Researcher: The target is a bacterial protein containing a polymerase nucleotidyl transferase domain, and the binder is a 63-residue minibinder.

Target sequence: MVARIVRRFHPDRVILFGSHARGTAGPDSDVDLLVVMPVEGSRREKAVEIGVALHGLRVAKDIVVTTSEDFEWRKEIPGTIERPAALEGRVLYARP

Starting binder: SKSRKEKREELFELIKILKALGGIRIAKIIEKHVKKNKNLSKEQLDDIRQVLIDQIERAIAAQ

Backbone model:
């Protein structure tokens, strides 16, 4: 999963968050991934593109895309996806 | 339809409201980002506006 994202999209980071990062995941829990990368257009469309590239894997996935700049200010704000990713997320990949 | 300039000015109005409701720390974080980035697109400005509205609603609910 992560290796395919890295090879195809060259992200800055891939962060696992949500119930799997907290250790509270049940059998029906989605895998929540925050992909931090440059985006020239719609982040929602990029997230769909990544989801399509992961097609055929047997794991339910929820892909969110953000930029490094947006991650840095949004992680401080309650209610953003970036905040729980920063506080309790597990970094699965980081660009050297 | 609002221009980029009008959208940006509205953000500063919302920042003032959030400060007045006691959300000073969060308002300053957002203000710093908006001041640093003078060429935000209309879409980026709309995204920041939604964050500010959400924080204002949270601040009102905490009264």
């Amino acid at each position: 999963m992560v290796a395919r994202i890295v090879r195809r999209f060259h992200p800055d980071r891939v962060i696992l968050f949500g119930s799997h990062a907290r250790g509270t995941a049940g059998p029906d829990s989605d895998v929540d991934l925050l992909v931090v990368m440059p985006v020239e257009g719609s982040r929602r469309e990029k997230a769909v593109e990544i989801g399509v590239a992961l097609h055929g894997l047997r794991v339910a996935k929820d892909i969110v895309v953000t930029t490094s700049e947006d991650f840095e200010w949004r992680k401080e704000i309650p209610g953003t996806i970036e905040r729980p990713a920063a506080l309790e997320g597990r970094v699965l990949y980081a660009r050297p | 339809s609002k221009s980029r300039k009008e959208k940006r000015e509205e953000l500063f109005e919302l920042i003032k409201i959030l400060k007045a409701l006691g959300g000073i720390r969060i308002a300053k974080i957002i203000e710093k980002h908006v001041k640093k980035n003078k060429n935000l697109s209309k879409e980026q400005l709309d995204d920041i506006r939604q964050v500010l509205i959400d924080q204002i609603e949270r601040a009102i609910a905490a009264q």

What is the site like?

Modeller: It includes the target's basic R43 and R44 beside S42, acidic E69, D70 and E76, and hydrophobic W73, I77 and P78. The structures and binding effects here are all computed, not measured. Each candidate is compared with the baseline, the best design so far.

Researcher: What do I26F and H33F do in the binder's second helix?

Modeller: The starting binder has no reliable placement on the target, so neither residue has known partners. The candidate ranks worse. Its placement is also uncertain, leaving the result unexplained.

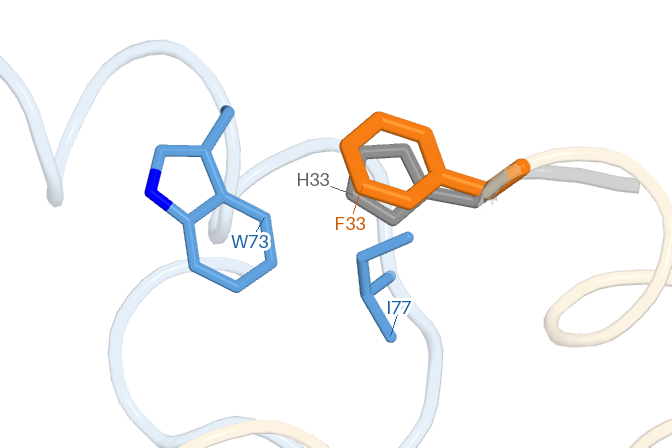
H33F near target W73 and I77, with the old binder laid onto the new pose, the old side chain gray, the new orange and target residues blue. Only one of the repeated predictions is pictured each time, with dashes for its possible hydrogen bonds; the text goes by what most predictions agree on, which may be fewer bonds.

Researcher: And N37R in a loop, with K42D in helix 3?

Modeller: Again there are no dependable starting contacts. This pair ranks about the same and still cannot be placed reliably, so the baseline stays.

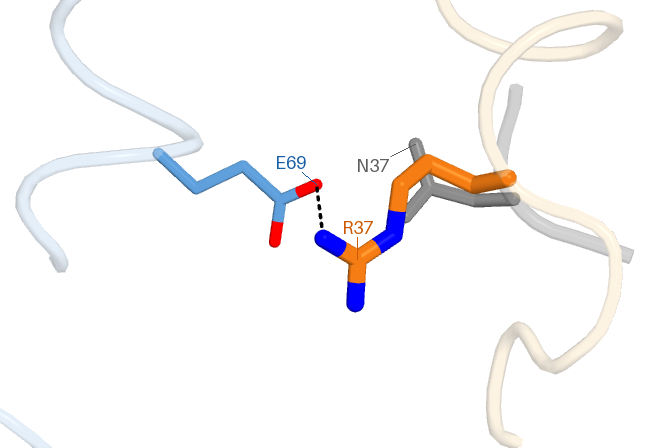
N37R beside target E69.

Researcher: What about the loop mutation G23A, with D54N and Q55N in helix 3?

Modeller: The original partners are unknown here too. This candidate ranks better and becomes the baseline. It has a defined pose, with binder N55 hydrogen bonding to the backbone of target P78, while A23 and N54 make no lasting contact. That bond may help seat helix 3, though no mutation is isolated.

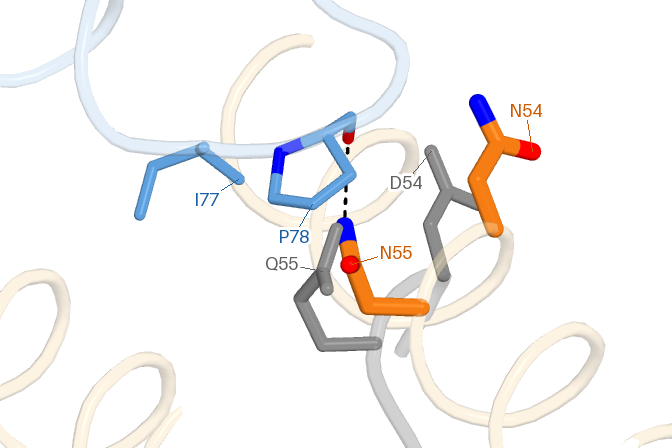
Q55N and D54N near target I77 and P78.

Researcher: From there, what happens with R25K, E43R and V51R?

Modeller: In helix 2, R25 forms a salt bridge with target E76. In helix 3, V51 rests against target I77, and E43 hydrogen bonds to target S42 and pairs with R44. The candidate scores far below the baseline and loses its defined pose. Reversing a charge beside the target's arginines is a plausible cause.

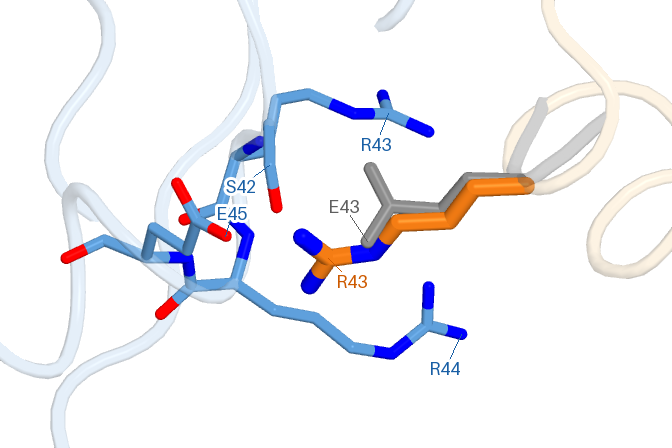
E43R laid onto the earlier pose, near target S42, R43, R44 and E45.

Researcher: Suppose helix 3 takes two aromatics, E43W and N55F?

Modeller: These replace the partners of target S42 and R44 and of the P78 backbone. Together they are expected to hurt greatly. No reliable pose remains, perhaps because the bulky rings cannot reproduce those polar bonds.

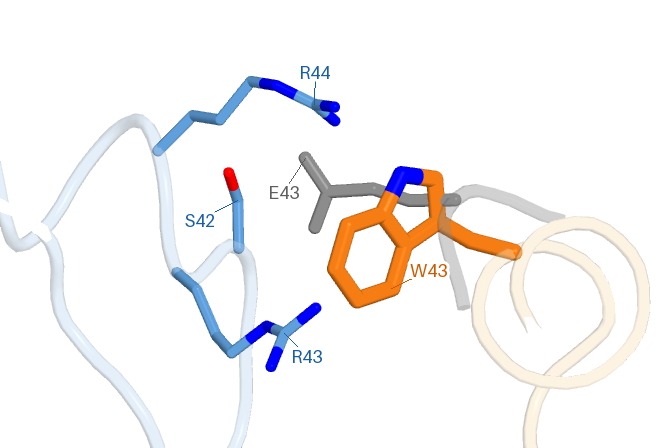
E43W near target S42, R43 and R44.

Researcher: How about I26V, I30Q and D47M?

Modeller: Binder I26 lies against target I77 and P78, and I30 against W73 and I77, while D47 in helix 3 bridges to target R43 and R44. This is a much poorer predicted binder. Its placement becomes uncertain, possibly because it gives up both hydrophobic surface and an acid.

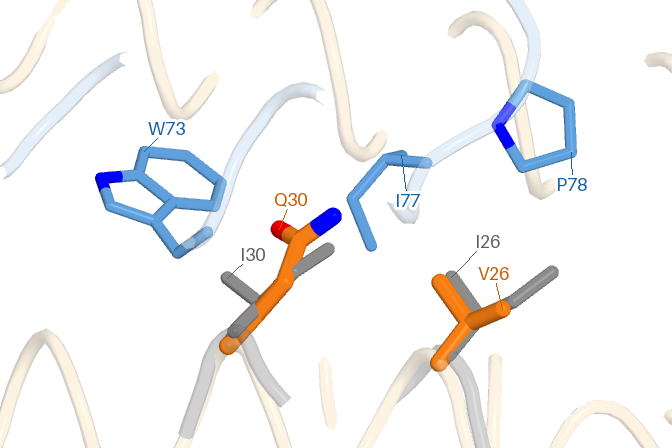
I26V and I30Q laid onto the earlier pose, near target W73, I77 and P78.

Researcher: And H33F with E43K?

Modeller: Binder H33 touches target E69 and W73, hydrogen bonding to the latter, and E43 holds target S42 and R44. The pair ranks far worse, with no trustworthy pose. Phenylalanine cannot make that hydrogen bond and lysine may repel the arginines, so either could contribute.

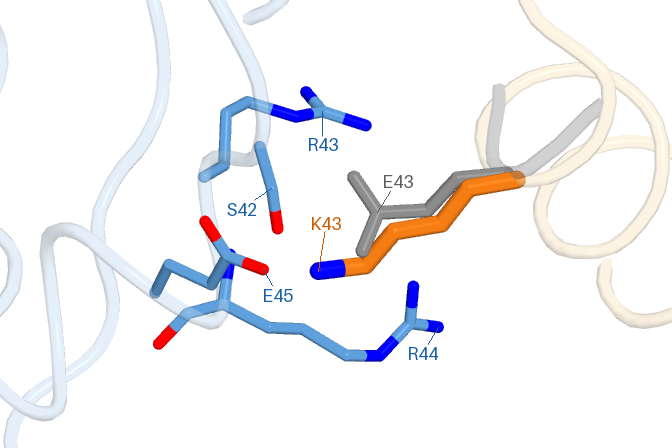
E43K laid onto the earlier pose, near target S42, R43, R44 and E45.

Researcher: What comes of E13R in helix 1 with K42D?

Modeller: Neither old residue touches the target consistently. The candidate scores far above the baseline, and both mutations carry forward. The new residues also stay off the target, and binder I30 loses contact with target I77, so contacts do not explain the gain. Aspartate might stabilize the start of helix 3, although K42D brought no evident benefit alongside N37R.

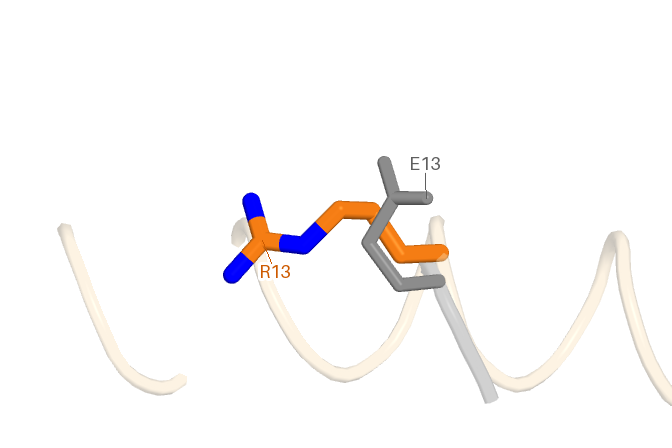
E13R, with no target residue close enough to draw.

Researcher: On that baseline, what about K28N in helix 2 with N37R?

Modeller: Binder K28 has no regular partner, while N37 hydrogen bonds to target E69. The mutations are predicted to impair binding. R37 forms a salt bridge with E69, but binder K36 loses its own, suggesting that the arginine merely displaces a neighbor. N28 stays off the target.

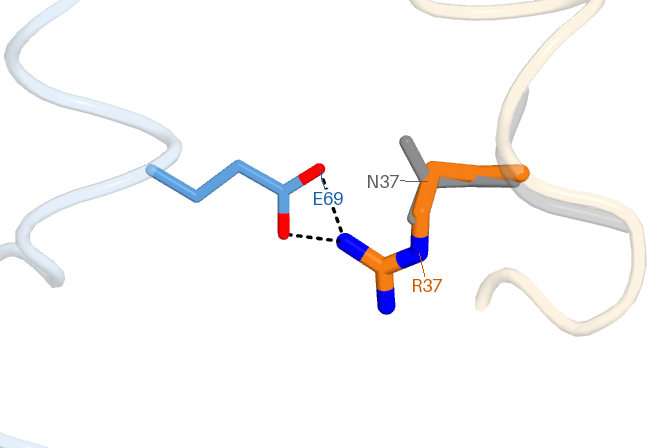
N37R next to target E69.

Researcher: And E43R, V51I and N55E, all in helix 3?

Modeller: Binder E43 now bonds to the backbone of target R43 as well as to S42 and R44. V51 grazes target R74, I77 and T80, and N55 bonds to P78. The combination ranks much worse and has no dependable placement. Disturbing polar anchors at both ends of the helix may be responsible.

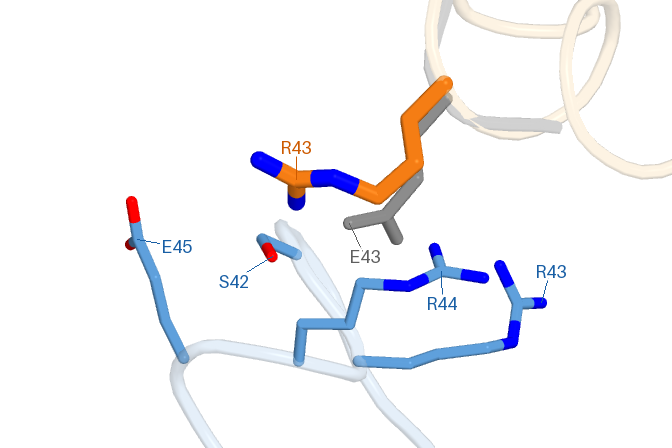
E43R overlaid on the earlier pose, beside target S42, R43, R44 and E45.

Researcher: What if N37R comes with I17K in helix 1?

Modeller: Binder I17 is outside the interface, and N37 bonds to target E69. This is expected to hurt. R37 again takes E69 from binder K36, while K17 finds no partner. Binder I29 leaves target W73, although V51 gains W73 and I30 regains I77. The added contacts apparently do not repay the losses.

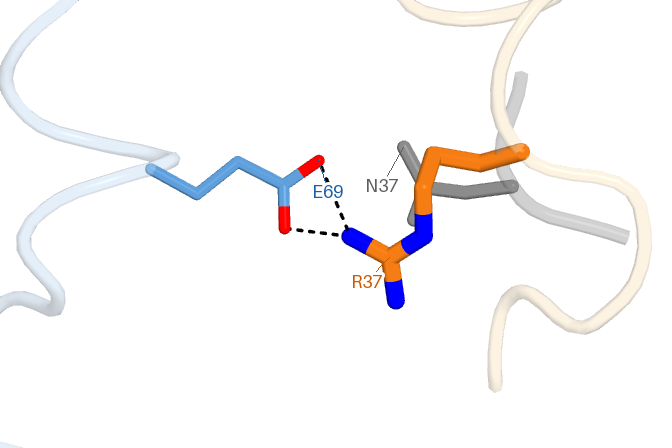
N37R and target E69.

Researcher: And I17K with R4L, also in helix 1?

Modeller: Neither position has a steady target partner. This is a better predicted binder and the new baseline. L4 and K17 remain outside the interface, so any effect is presumably indirect. The result also points to N37R as the likelier liability in the previous candidate.

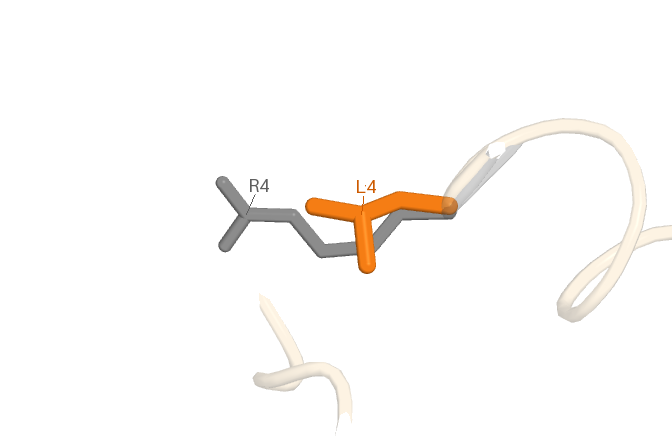
R4L, with no target residue near enough to show.

Researcher: How do L11A, N37R and K38P fare?

Modeller: Of these, only N37 engages the target, at E69; L11 is in helix 1 and K38 in the loop. They score far below the baseline. R37 replaces K36 at target E69, I29 loses target W73, and E43 loses its bond to target S42, though D47 gains target R43. Alanine and proline make no steady contact but might disturb the binder's fold.

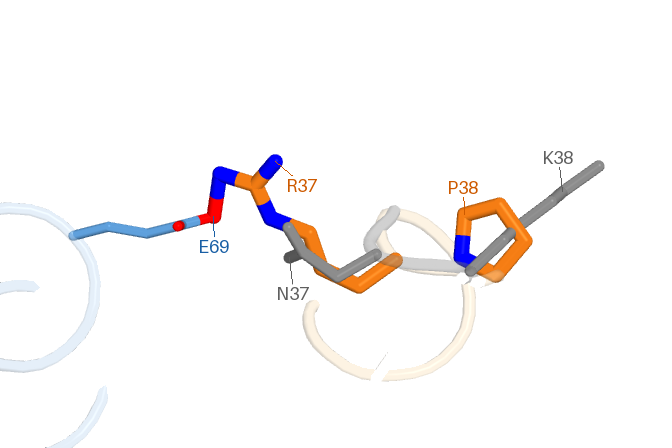
N37R and K38P near target E69.

Researcher: What about E43R with L45F in helix 3?

Modeller: Binder E43 holds target S42, R43 and R44, while L45 has no partner. The candidate ranks worse. The new arginine pairs with target D70 but sits against the like-charged target R43, and F45 stays off the target. Binder D47 switches from target R44 to R74, nearing acidic D70. Repulsion may offset the new salt bridges.

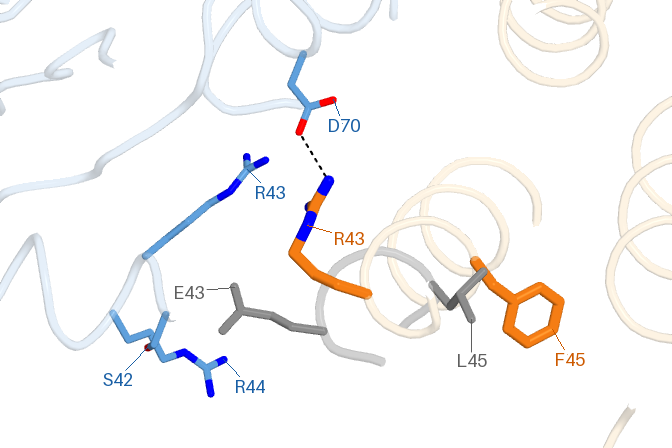
E43R and L45F near target S42, R43, R44 and D70.

Researcher: And E43D, together with N37R?

Modeller: The old residues hold the same partners, target S42 through R44 and E69. The pair is predicted to impair binding sharply. D43 makes no lasting contact, suggesting that aspartate has the charge but lacks the reach. Binder D47 trades target R44 for R43 and R74, and R37 again displaces K36, so the blame may be shared.

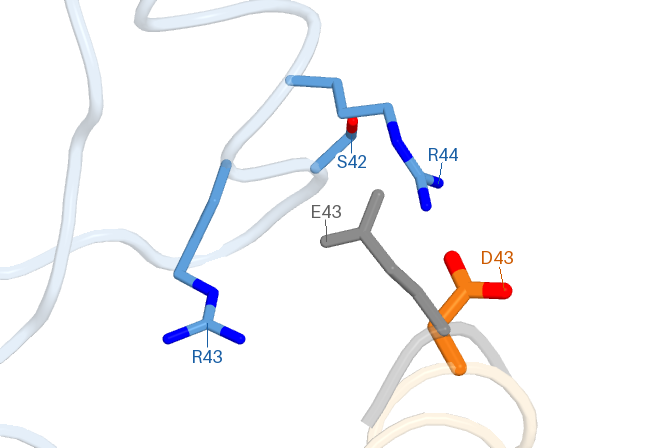
E43D near target S42, R43 and R44.

Researcher: What do K16E in helix 1, and Q44K and N55Q in helix 3, give?

Modeller: Binder K16 has no partner, Q44 brushes target R43, and N55 bonds to the P78 backbone. The result is a poorer predicted binder. Q55 keeps that bond and reaches target I77, K44 skims target D70, and E16 stays clear. Despite some other gains, binder I26, K36 and E43 lose contacts with target I77, E69 and R44, respectively. The longer amide may crowd I26.

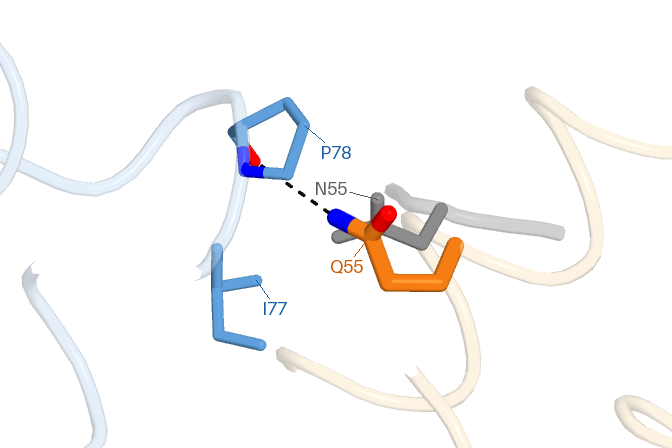
N55Q near target I77 and P78.

Researcher: And N37R and E43D with N54D?

Modeller: Binder N54 lightly touches target P78 and G79, while N37 holds E69 and E43 holds target S42 through R44. This ranks far worse. Neither aspartate keeps a steady contact, and R37 takes E69 from K36. Binder I29 loses target W73 and D47 loses target R44. The resemblance to the earlier E43D candidate implicates the shared mutations.

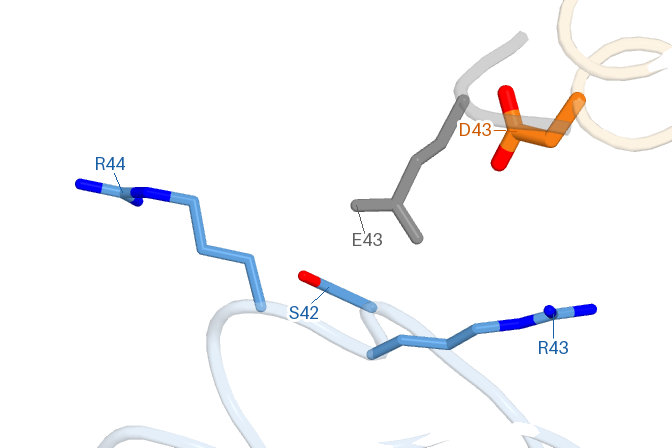
E43D beside target S42, R43 and R44.

Researcher: Which design is best overall?

Modeller: The one carrying R4L, E13R, I17K, G23A, K42D, D54N and Q55N. It ranks far better than the start and has a confidently predicted interface.

Its sequence: SKSLKEKREELFRLIKKLKALGAIRIAKIIEKHVKKNKNLSDEQLDDIRQVLINNIERAIAAQ

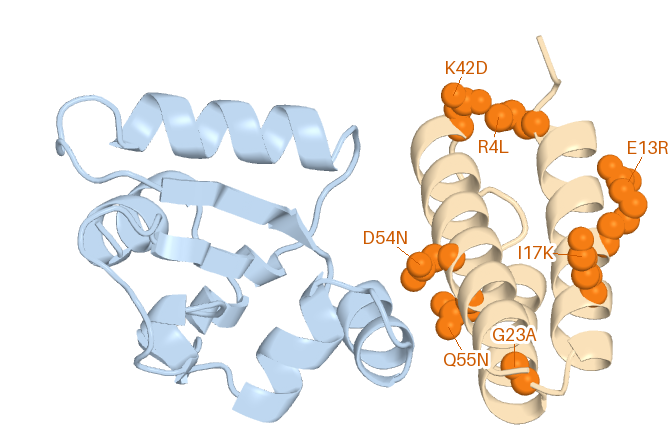
The final complex, with the target pale blue, the binder pale orange and side chains that differ from the start as orange spheres.

Researcher: So what does this target want from a binder?

Modeller: The predictions favor a hydrophobic center, with binder I26, I29, I30 and I48 covering target W73, I77 and P78. Binder H33 adds a hydrogen bond to W73, and R58 lies against P78. Around these sit complementary charges: binder R25 for target E76, K36 for E69, and E43 and D47 for R44. Glutamate appears to suit position 43 in both charge and length, and asparagines at 37 and 55 bond to target E69 and the P78 backbone. Positions outside the interface can matter too.

Because mutations came in groups, individual preferences remain inferences. Still, the predictions favor avoiding a basic, aromatic or shorter residue at binder position 43, arginine at 37, larger side chains at 55, and trimming the central isoleucines while removing the acid at 47.